# Designing a minibinder against an Actinomycetes helix-turn-helix protein

The target is a helix-turn-helix domain-containing protein from Actinomycetes.

Target sequence: MSHARWKTLRERKLAEGYTEPDDVTETRREIRLSMALAKAVYDRRTELGLTQADLAERAGLTQAKISRIEGSDTVPTLPLLAKLADALDATLNIALDADDTRVNFTSHHTDAA

Starting binder: MLKFEELSEAAQIFALDLVQMVSDFVQDPEKEFKNKKQRDEFAERVAFGQTKRHAKNSGLSKEESESFYAHLAAKAKKRLN

The two are predicted to dock like this:
Amino acid sequence: MSHARWKTLRERKLAEGYTEPDDVTETRREIRLSMALAKAVYDRRTELGLTQADLAERAGLTQAKISRIEGSDTVPTLPLLAKLADALDATLNIALDADDTRVNFTSHHTDAA
Amino acid sequence: MLKFEELSEAAQIFALDLVQMVSDFVQDPEKEFKNKKQRDEFAERVAFGQTKRHAKNSGLSKEESESFYAHLAAKAKKRLN
Repeated sequence: MSHARWKTLRERKLAEGYTEPDDVTETRREIRLSMALAKAVYDRRTELGLTQADLAERAGLTQAKISRIEGSDTVPTLPLLAKLADALDATLNIALDADDTRVNFTSHHTDAA
Repeated sequence: MLKFEELSEAAQIFALDLVQMVSDFVQDPEKEFKNKKQRDEFAERVAFGQTKRHAKNSGLSKEESESFYAHLAAKAKKRLN
């Protein structure tokens, strides 16, 4: 027997006629992208055995900037993303969809069969 | 410090929606984590970062922002467990 799932406050309010602010859809997309980037950077950095300070030094960024990226506190610009890919010795892959965002770093030197 | 119920309706709705978005992200089977601890730490880190980002962007006062973080952190831990 499945448990009943509670509707979120948002879902209840929308059903009751609440109208969301105009920029909410774009905000949700930015949230998904920044979380996907945060995980991808964290995973690759730790795979390489780097601290945040080590990655910052490689990328020409501050440690605080790396921390904000890994906490999804910001969406980096394309030039900054290029610096990250170089510093992580990887290709950055980004796939954007309406309700899904996938981000990963593919190593230049791994995946030997 | 403001109580969660003293926040605007829009802020309350967004906060709980954000918690749900974080929960959905980390519970996606395609998002691999080493273990439950790493998953929970990631969820807390991104929930905190997003609340900071969007509290500031939503025009919340400093006091409202601090209350927003406190309430969101508590609700995020409850929903993720």

Every structure and binding effect here comes from a prediction model, so treat each as an informed guess rather than a measurement.

## Round 1: F14L and N57R

F14, on the binder's first helix, lies against target T27 and I31, while N57, on the second, has no steady partner. Against the target, F14L with N57R makes for a better predicted binder. L14 now meets target R28, and R57 reaches T27. Either could be responsible, and both enter the working design.

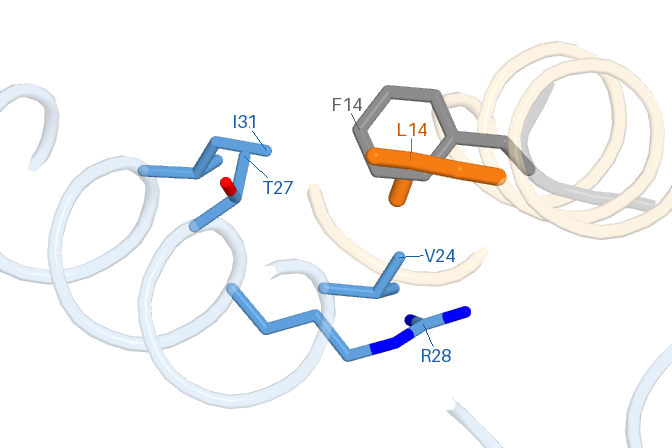
F14L beside target T27, R28 and I31, with the old side chain gray, the new one orange and target residues blue. The close-ups each come from a single predicted structure, whose polar contacts are dashed; the text counts only contacts that most of the models share.

## Round 2: K31G and R53N

Binder K31 touches target K39. R53, on helix 2, forms a salt bridge with target E30, hydrogen-bonds to S34 and touches D73. The short version: likely worse binding, so the working design stands. G31 loses its contact and N53 keeps only D73, probably because asparagine lacks arginine's reach and charge.

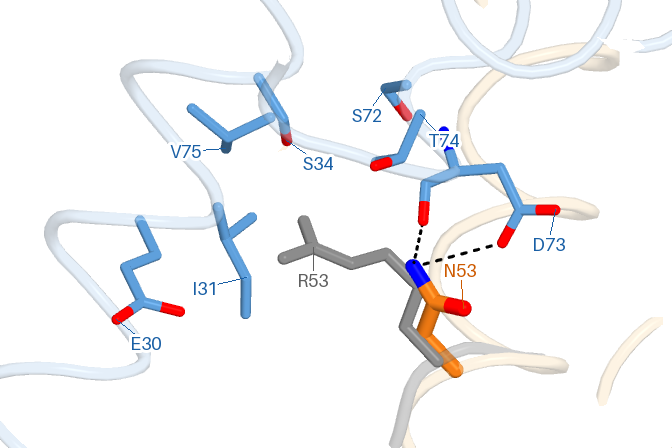
R53N near target E30, S34 and D73.

## Round 3: A10N and R53M

Binder A10 rests on target P21, and R53 holds E30, S34 and D73. This pair tends to worsen modelled binding and is dropped. N10 leaves P21, while M53 lies against target D73 and T74. Methionine has length, but presumably cannot replace arginine's polar bonds.

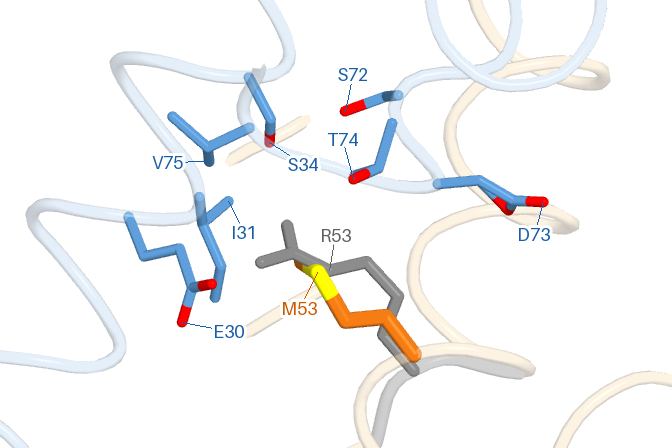
R53M near target E30, D73 and T74.

## Round 4: A10L, I13N, V46I and R53E

Binder A10 touches target P21, I13 touches R10, K13 and Y18, V46 touches M35 and S72, and R53 pairs with E30. The predicted change in binding is a large decrease. The pose shifts: L10 loses contact, N13 moves to target T8 and L9, I46 adds G71, and E53 only grazes D73. Charge reversal is a plausible culprit, though the four cannot be separated. None is kept.

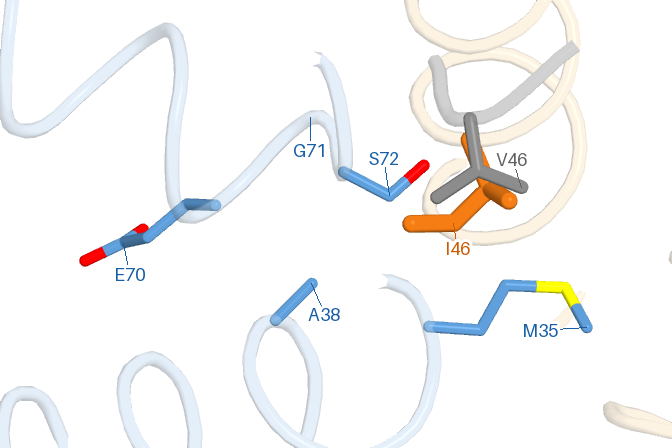
V46I near target M35, G71 and S72.

## Round 5: E9I and R45F

Binder E9 pairs with target K13 and touches Y18, while R45 hydrogen-bonds to the target's E70 backbone. These substitutions make for a far worse binder in the model. Both new side chains keep their neighbours but give up the polar bonds, which may be the cost.

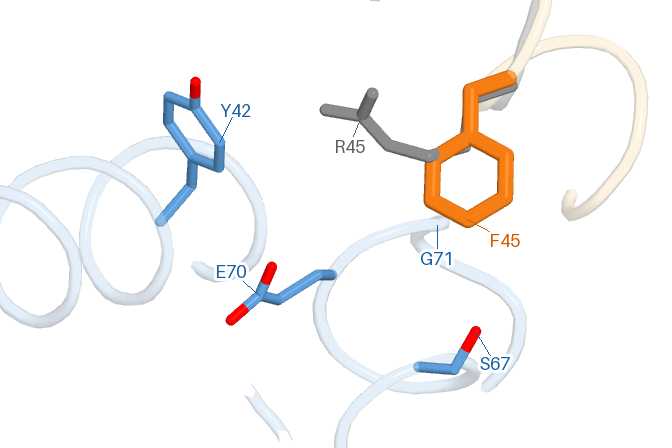
R45F near target E70 and G71.

## Round 6: L14V and Q50V

Binder L14 touches target R28, and Q50 lies on I31 while hydrogen-bonding to S34 and S72. In short, expect worse binding. V14 has no steady contact and V50 retains only I31. Valine is probably too short at these sites, and it is a poor helix former.

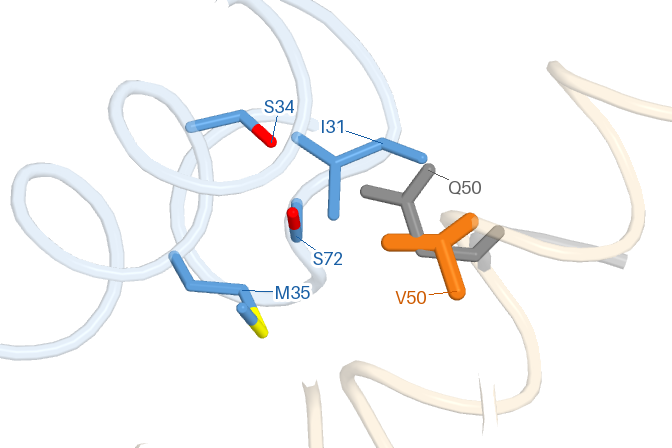
Q50V near target I31, S34 and S72.

## Round 7: E9Y and Q38W

Binder E9 engages target K13 and Y18, and Q38, on helix 2, touches target Y42. Together the two aromatics greatly worsen predicted binding. Y9 keeps both neighbours without the salt bridge, and W38 adds target K39. The added bulk may unsettle helix 1, where binder A10 and L14 lose contacts.

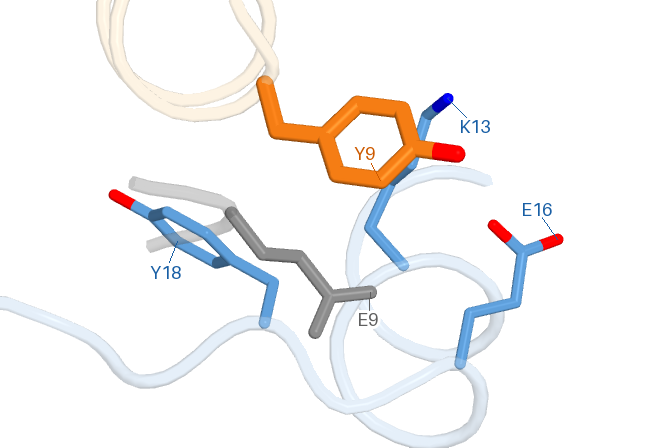
E9Y near target K13 and Y18, with the old binder laid onto the new pose.

## Round 8: V22M and R53E

Binder V22 grazes target M35, and R53 pairs with E30. Computed binding shows a large decrease. M22 remains peripheral, whereas E53 puts a negative charge beside target D73. Trading a salt bridge for repulsion is the likelier explanation.

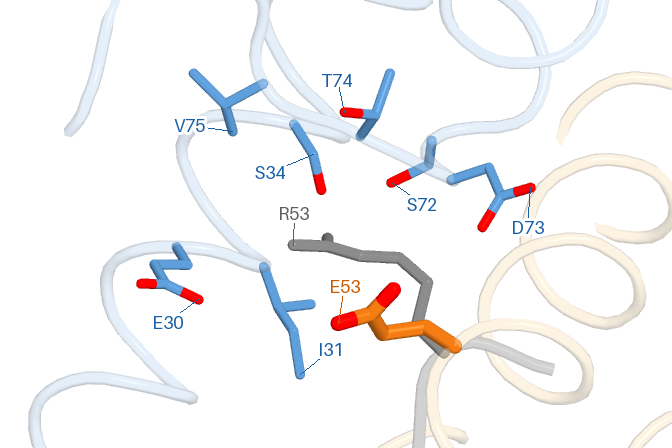
R53E near target E30 and D73.

## Round 9: D17E and F42K

Binder D17 touches target R10 and pairs with R28, while F42 lies against A38 and K39. The substitutions make for a far worse predicted binder. The model cannot place it reliably, so there are no new contacts to explain the result.

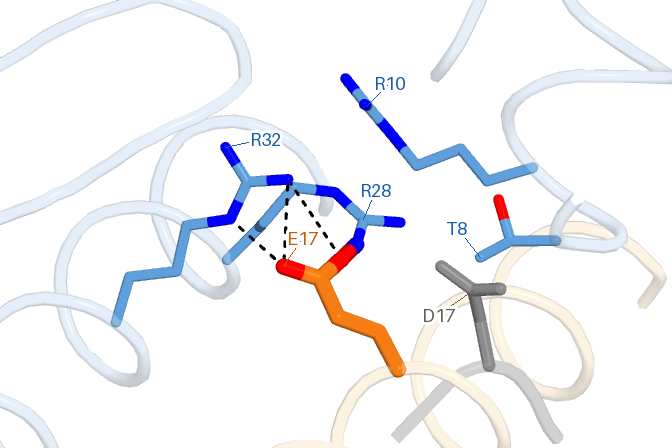
D17E near target R10 and R28.

## Round 10: E9I and F25H

Binder E9 pairs with target K13, and F25 covers M35, A36 and K39. The short version of the prediction: much worse binding. I9 again forfeits the salt bridge, and H25 loses target M35, which plausibly prefers a nonpolar ring.

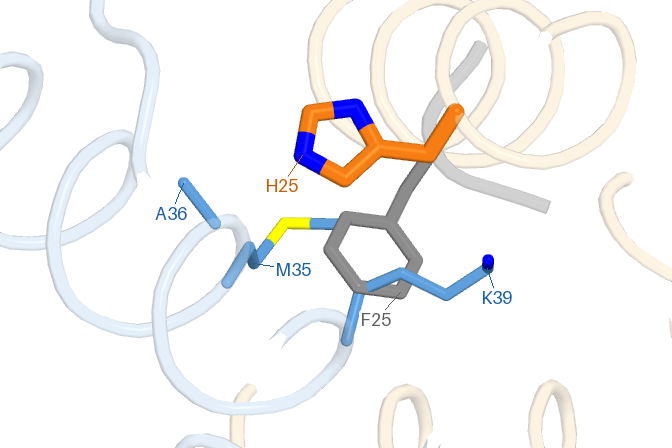
F25H near target M35, A36 and K39, with the old binder laid onto the new pose.

## Round 11: D17E and F42Y

The working design is still that of round 1, with D17 paired to target R28 and F42 against A38 and K39. These conservative substitutions sharply worsen modelled binding. E17 loses the salt bridge, and the new tyrosine trades target A38 for a hydrogen bond to the M35 backbone. Aspartate's exact length may matter, although D17E is never tried alone.

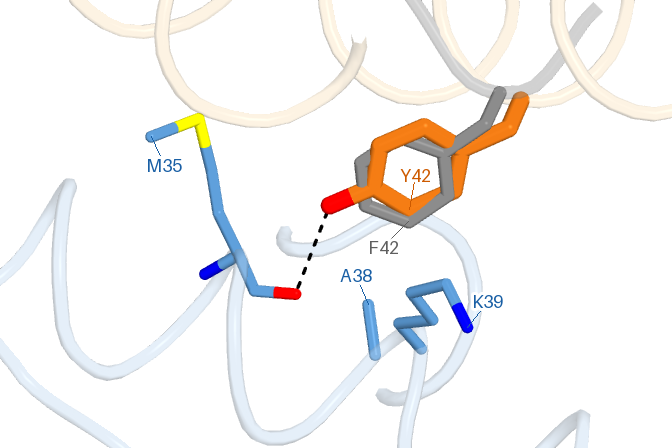
F42Y near target M35, A38 and K39.

## Round 12: L16H, D28G, G49I and Q50H

Binder L16 grazes target L9, D28 sits near the like-charged D100, G49 skims G71 to D73, and Q50 contacts I31, S34 and S72. The predicted change in binding is an increase, and all four join the working design.

H16 settles on target L9, I49 meets D73, and H50 touches I31 and M35 while keeping a hydrogen bond to S72. G28 removes the acid near D100. Fuller packing and less repulsion could both contribute.

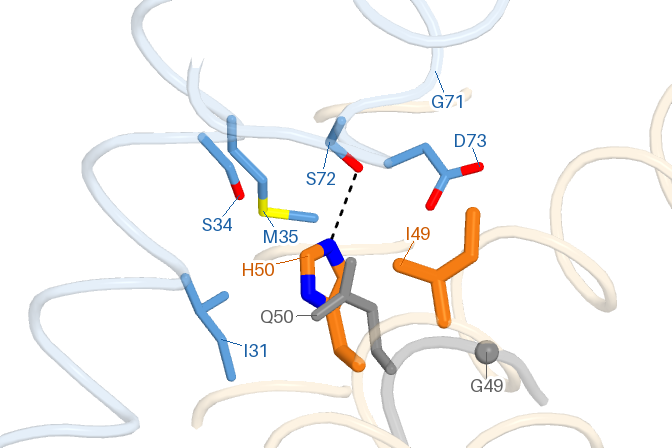
Q50H and G49I near target I31, M35, S72 and D73, with the old binder laid onto the new pose.

## Round 13: L14V and I49L

Binder L14 now touches target V24 and R28, and I49 rests on D73. This pair makes for a far worse binder in the prediction. No dependable pose emerges, so contacts cannot say why, though L14V also features in the round 6 loss.

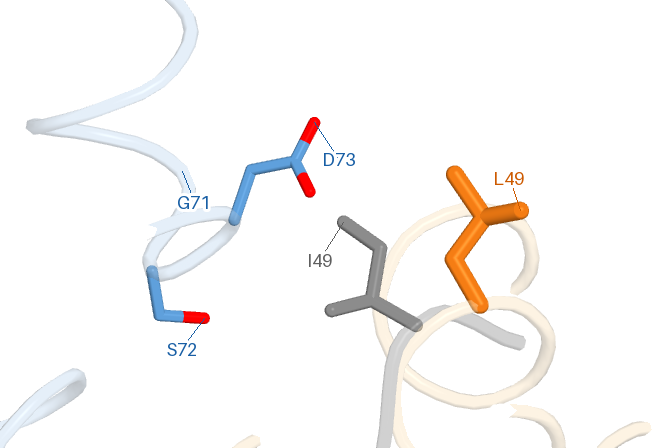
I49L near target G71, S72 and D73, with the variant laid onto the earlier design's pose.

## Round 14: E9S and F25R

Binder E9 pairs with target K13, and F25 now nestles among M35, A38, G71 and S72. Briefly, expect much weaker binding. S9 hydrogen-bonds to K13, while R25 turns to target K39 and the E70 backbone. Vacating the phenylalanine's largely nonpolar site probably costs more than those contacts return.

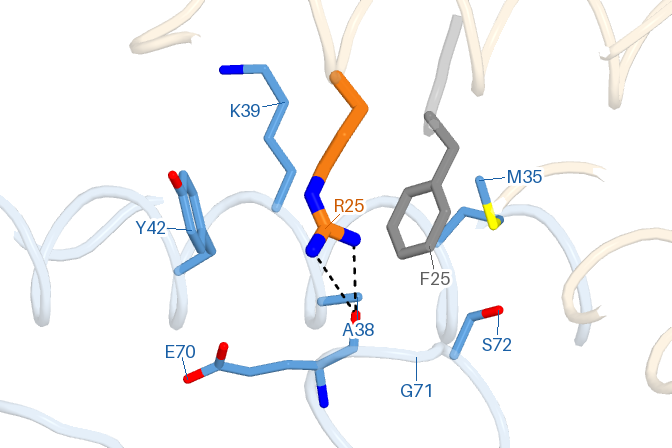
F25R near target M35, A38, K39 and E70.

## Round 15: P29H and E32Q

Late in helix 1, binder P29 and E32 both touch target Y42, E32 with a hydrogen bond. The pair tends to improve predicted binding and joins the working design.

Both new residues stay against Y42, Q32 without the hydrogen bond, and H29 bonds to the target's E70 backbone. Further off, binder D17 gains target T8 and L9. These additions may explain the gain. Binder E9 loses its salt bridge to K13, so that bond appears dispensable here.

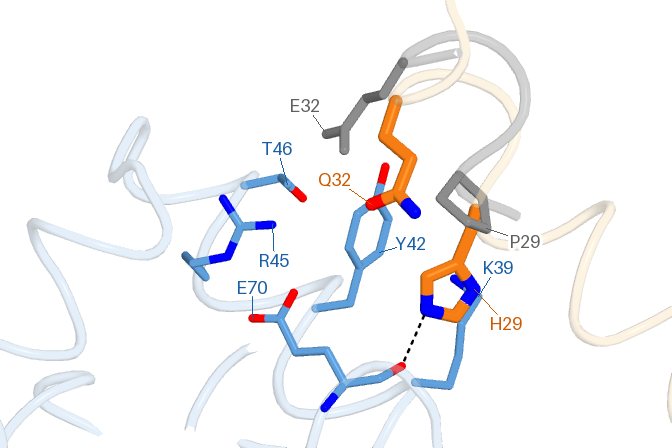
E32Q and P29H near target Y42 and E70.

## Round 16: E9V, I13V, V46A and R53Y

Binder E9 touches target Y18, I13 sits among L9, R10, K13 and Y18, and V46 is peripheral. R53 bonds to target E30, S34 and the S72 and D73 backbone. Computed binding decreases. Both valines keep the old neighbours and A46 has no steady contact, but Y53 retains only the D73 backbone bond. Losing arginine's network is a likely contributor.

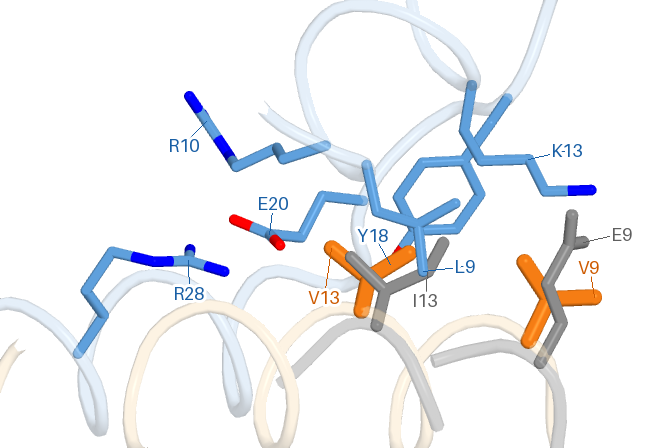
I13V and E9V near target L9, R10, K13 and Y18.

## Round 17: V22I and H29L

Binder V22 grazes target M35, while H29 touches Y42 and bonds to the E70 backbone. The substitutions make for an essentially unchanged predicted binder and are not kept. I22 stays peripheral, and L29 lies against target K39 and Y42, perhaps making up in packing for the lost hydrogen bond.

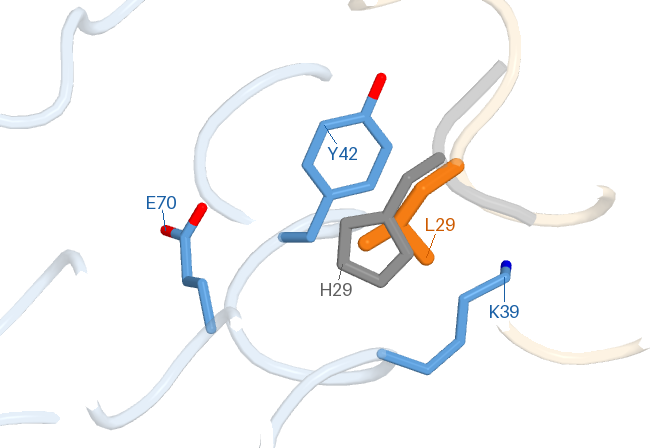
H29L near target K39, Y42 and E70.

## Round 18: A10I, F25W, H29V and K31L

Binder A10 rests on target P21, F25 fills the site by M35 and A38, H29 touches Y42, and K31 brushes it. The short version: far worse binding is expected. The model finds no convincing placement, so crowding by the larger I10 or W25 is only a guess.

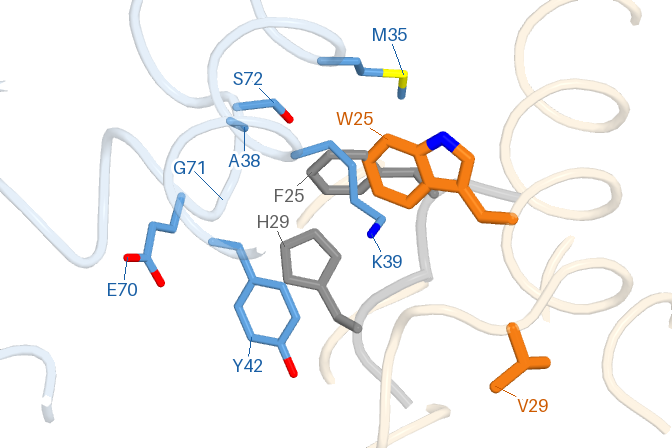
F25W and H29V near target M35, A38 and Y42, with the variant laid onto the earlier design's pose.

## Round 19: D17M and F25H

Binder D17 pairs with target R28 and bonds to the L9 and R10 backbone, while F25 contacts M35, A38, G71 and S72. This pair greatly worsens modelled binding and is dropped. M17 merely touches R28, and H25 keeps M35 but exchanges the rest for a bond to the target's E70 backbone. Two anchors are probably weakened at once.

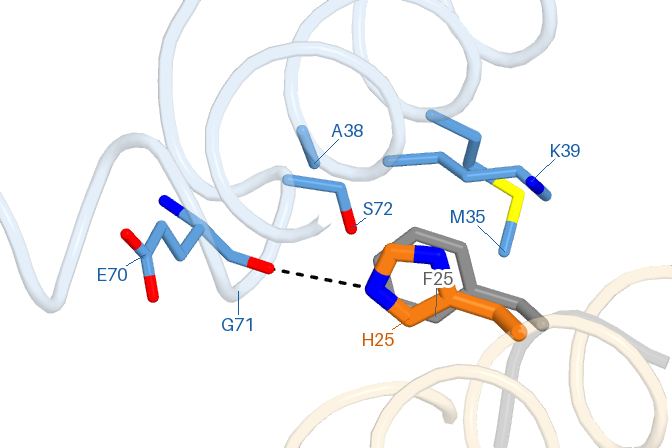
F25H near target M35, A38 and E70.

## What this target wants from a binder

The best design is that of round 15, predicted to bind far better than the start. It carries F14L, L16H, D28G, P29H, E32Q, G49I, Q50H and N57R.

Final binder: MLKFEELSEAAQILAHDLVQMVSDFVQGHEKQFKNKKQRDEFAERVAFIHTKRHAKRSGLSKEESESFYAHLAAKAKKRLN

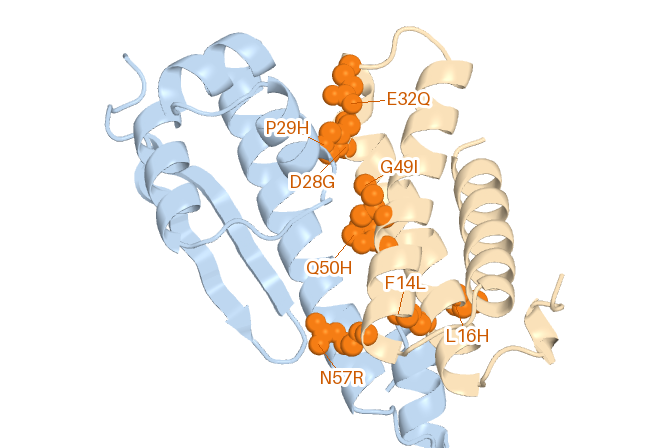
The final complex, with the target pale blue, the binder pale orange and side chains that differ from the start as orange spheres.

The substitutions always come in groups, so preferences at single positions are inferences. On binder helix 1, the predictions favor a small A10 against target P21, aliphatic I13 among L9, R10, K13 and Y18, and L14 reaching V24 and R28. They favor a short acid at 17 for target R28 and nearby backbone, and phenylalanine at 25 against M35 and A38. Histidine or leucine at 29 can cover target Y42.

On helix 2, they favor isoleucine at 49 against target D73, a hydrogen-bonding residue at 50 for S72, and arginines at 45, 53 and 57 facing the acidic D73 and E30. Every variant that replaces R53 fares worse.

The predictions argue against an acid at binder position 53, valine at 14, polar or oversized residues at 25, and longer side chains at 17. Replacing E9 or F42 also consistently accompanies losses, though the partner substitutions may bear the blame.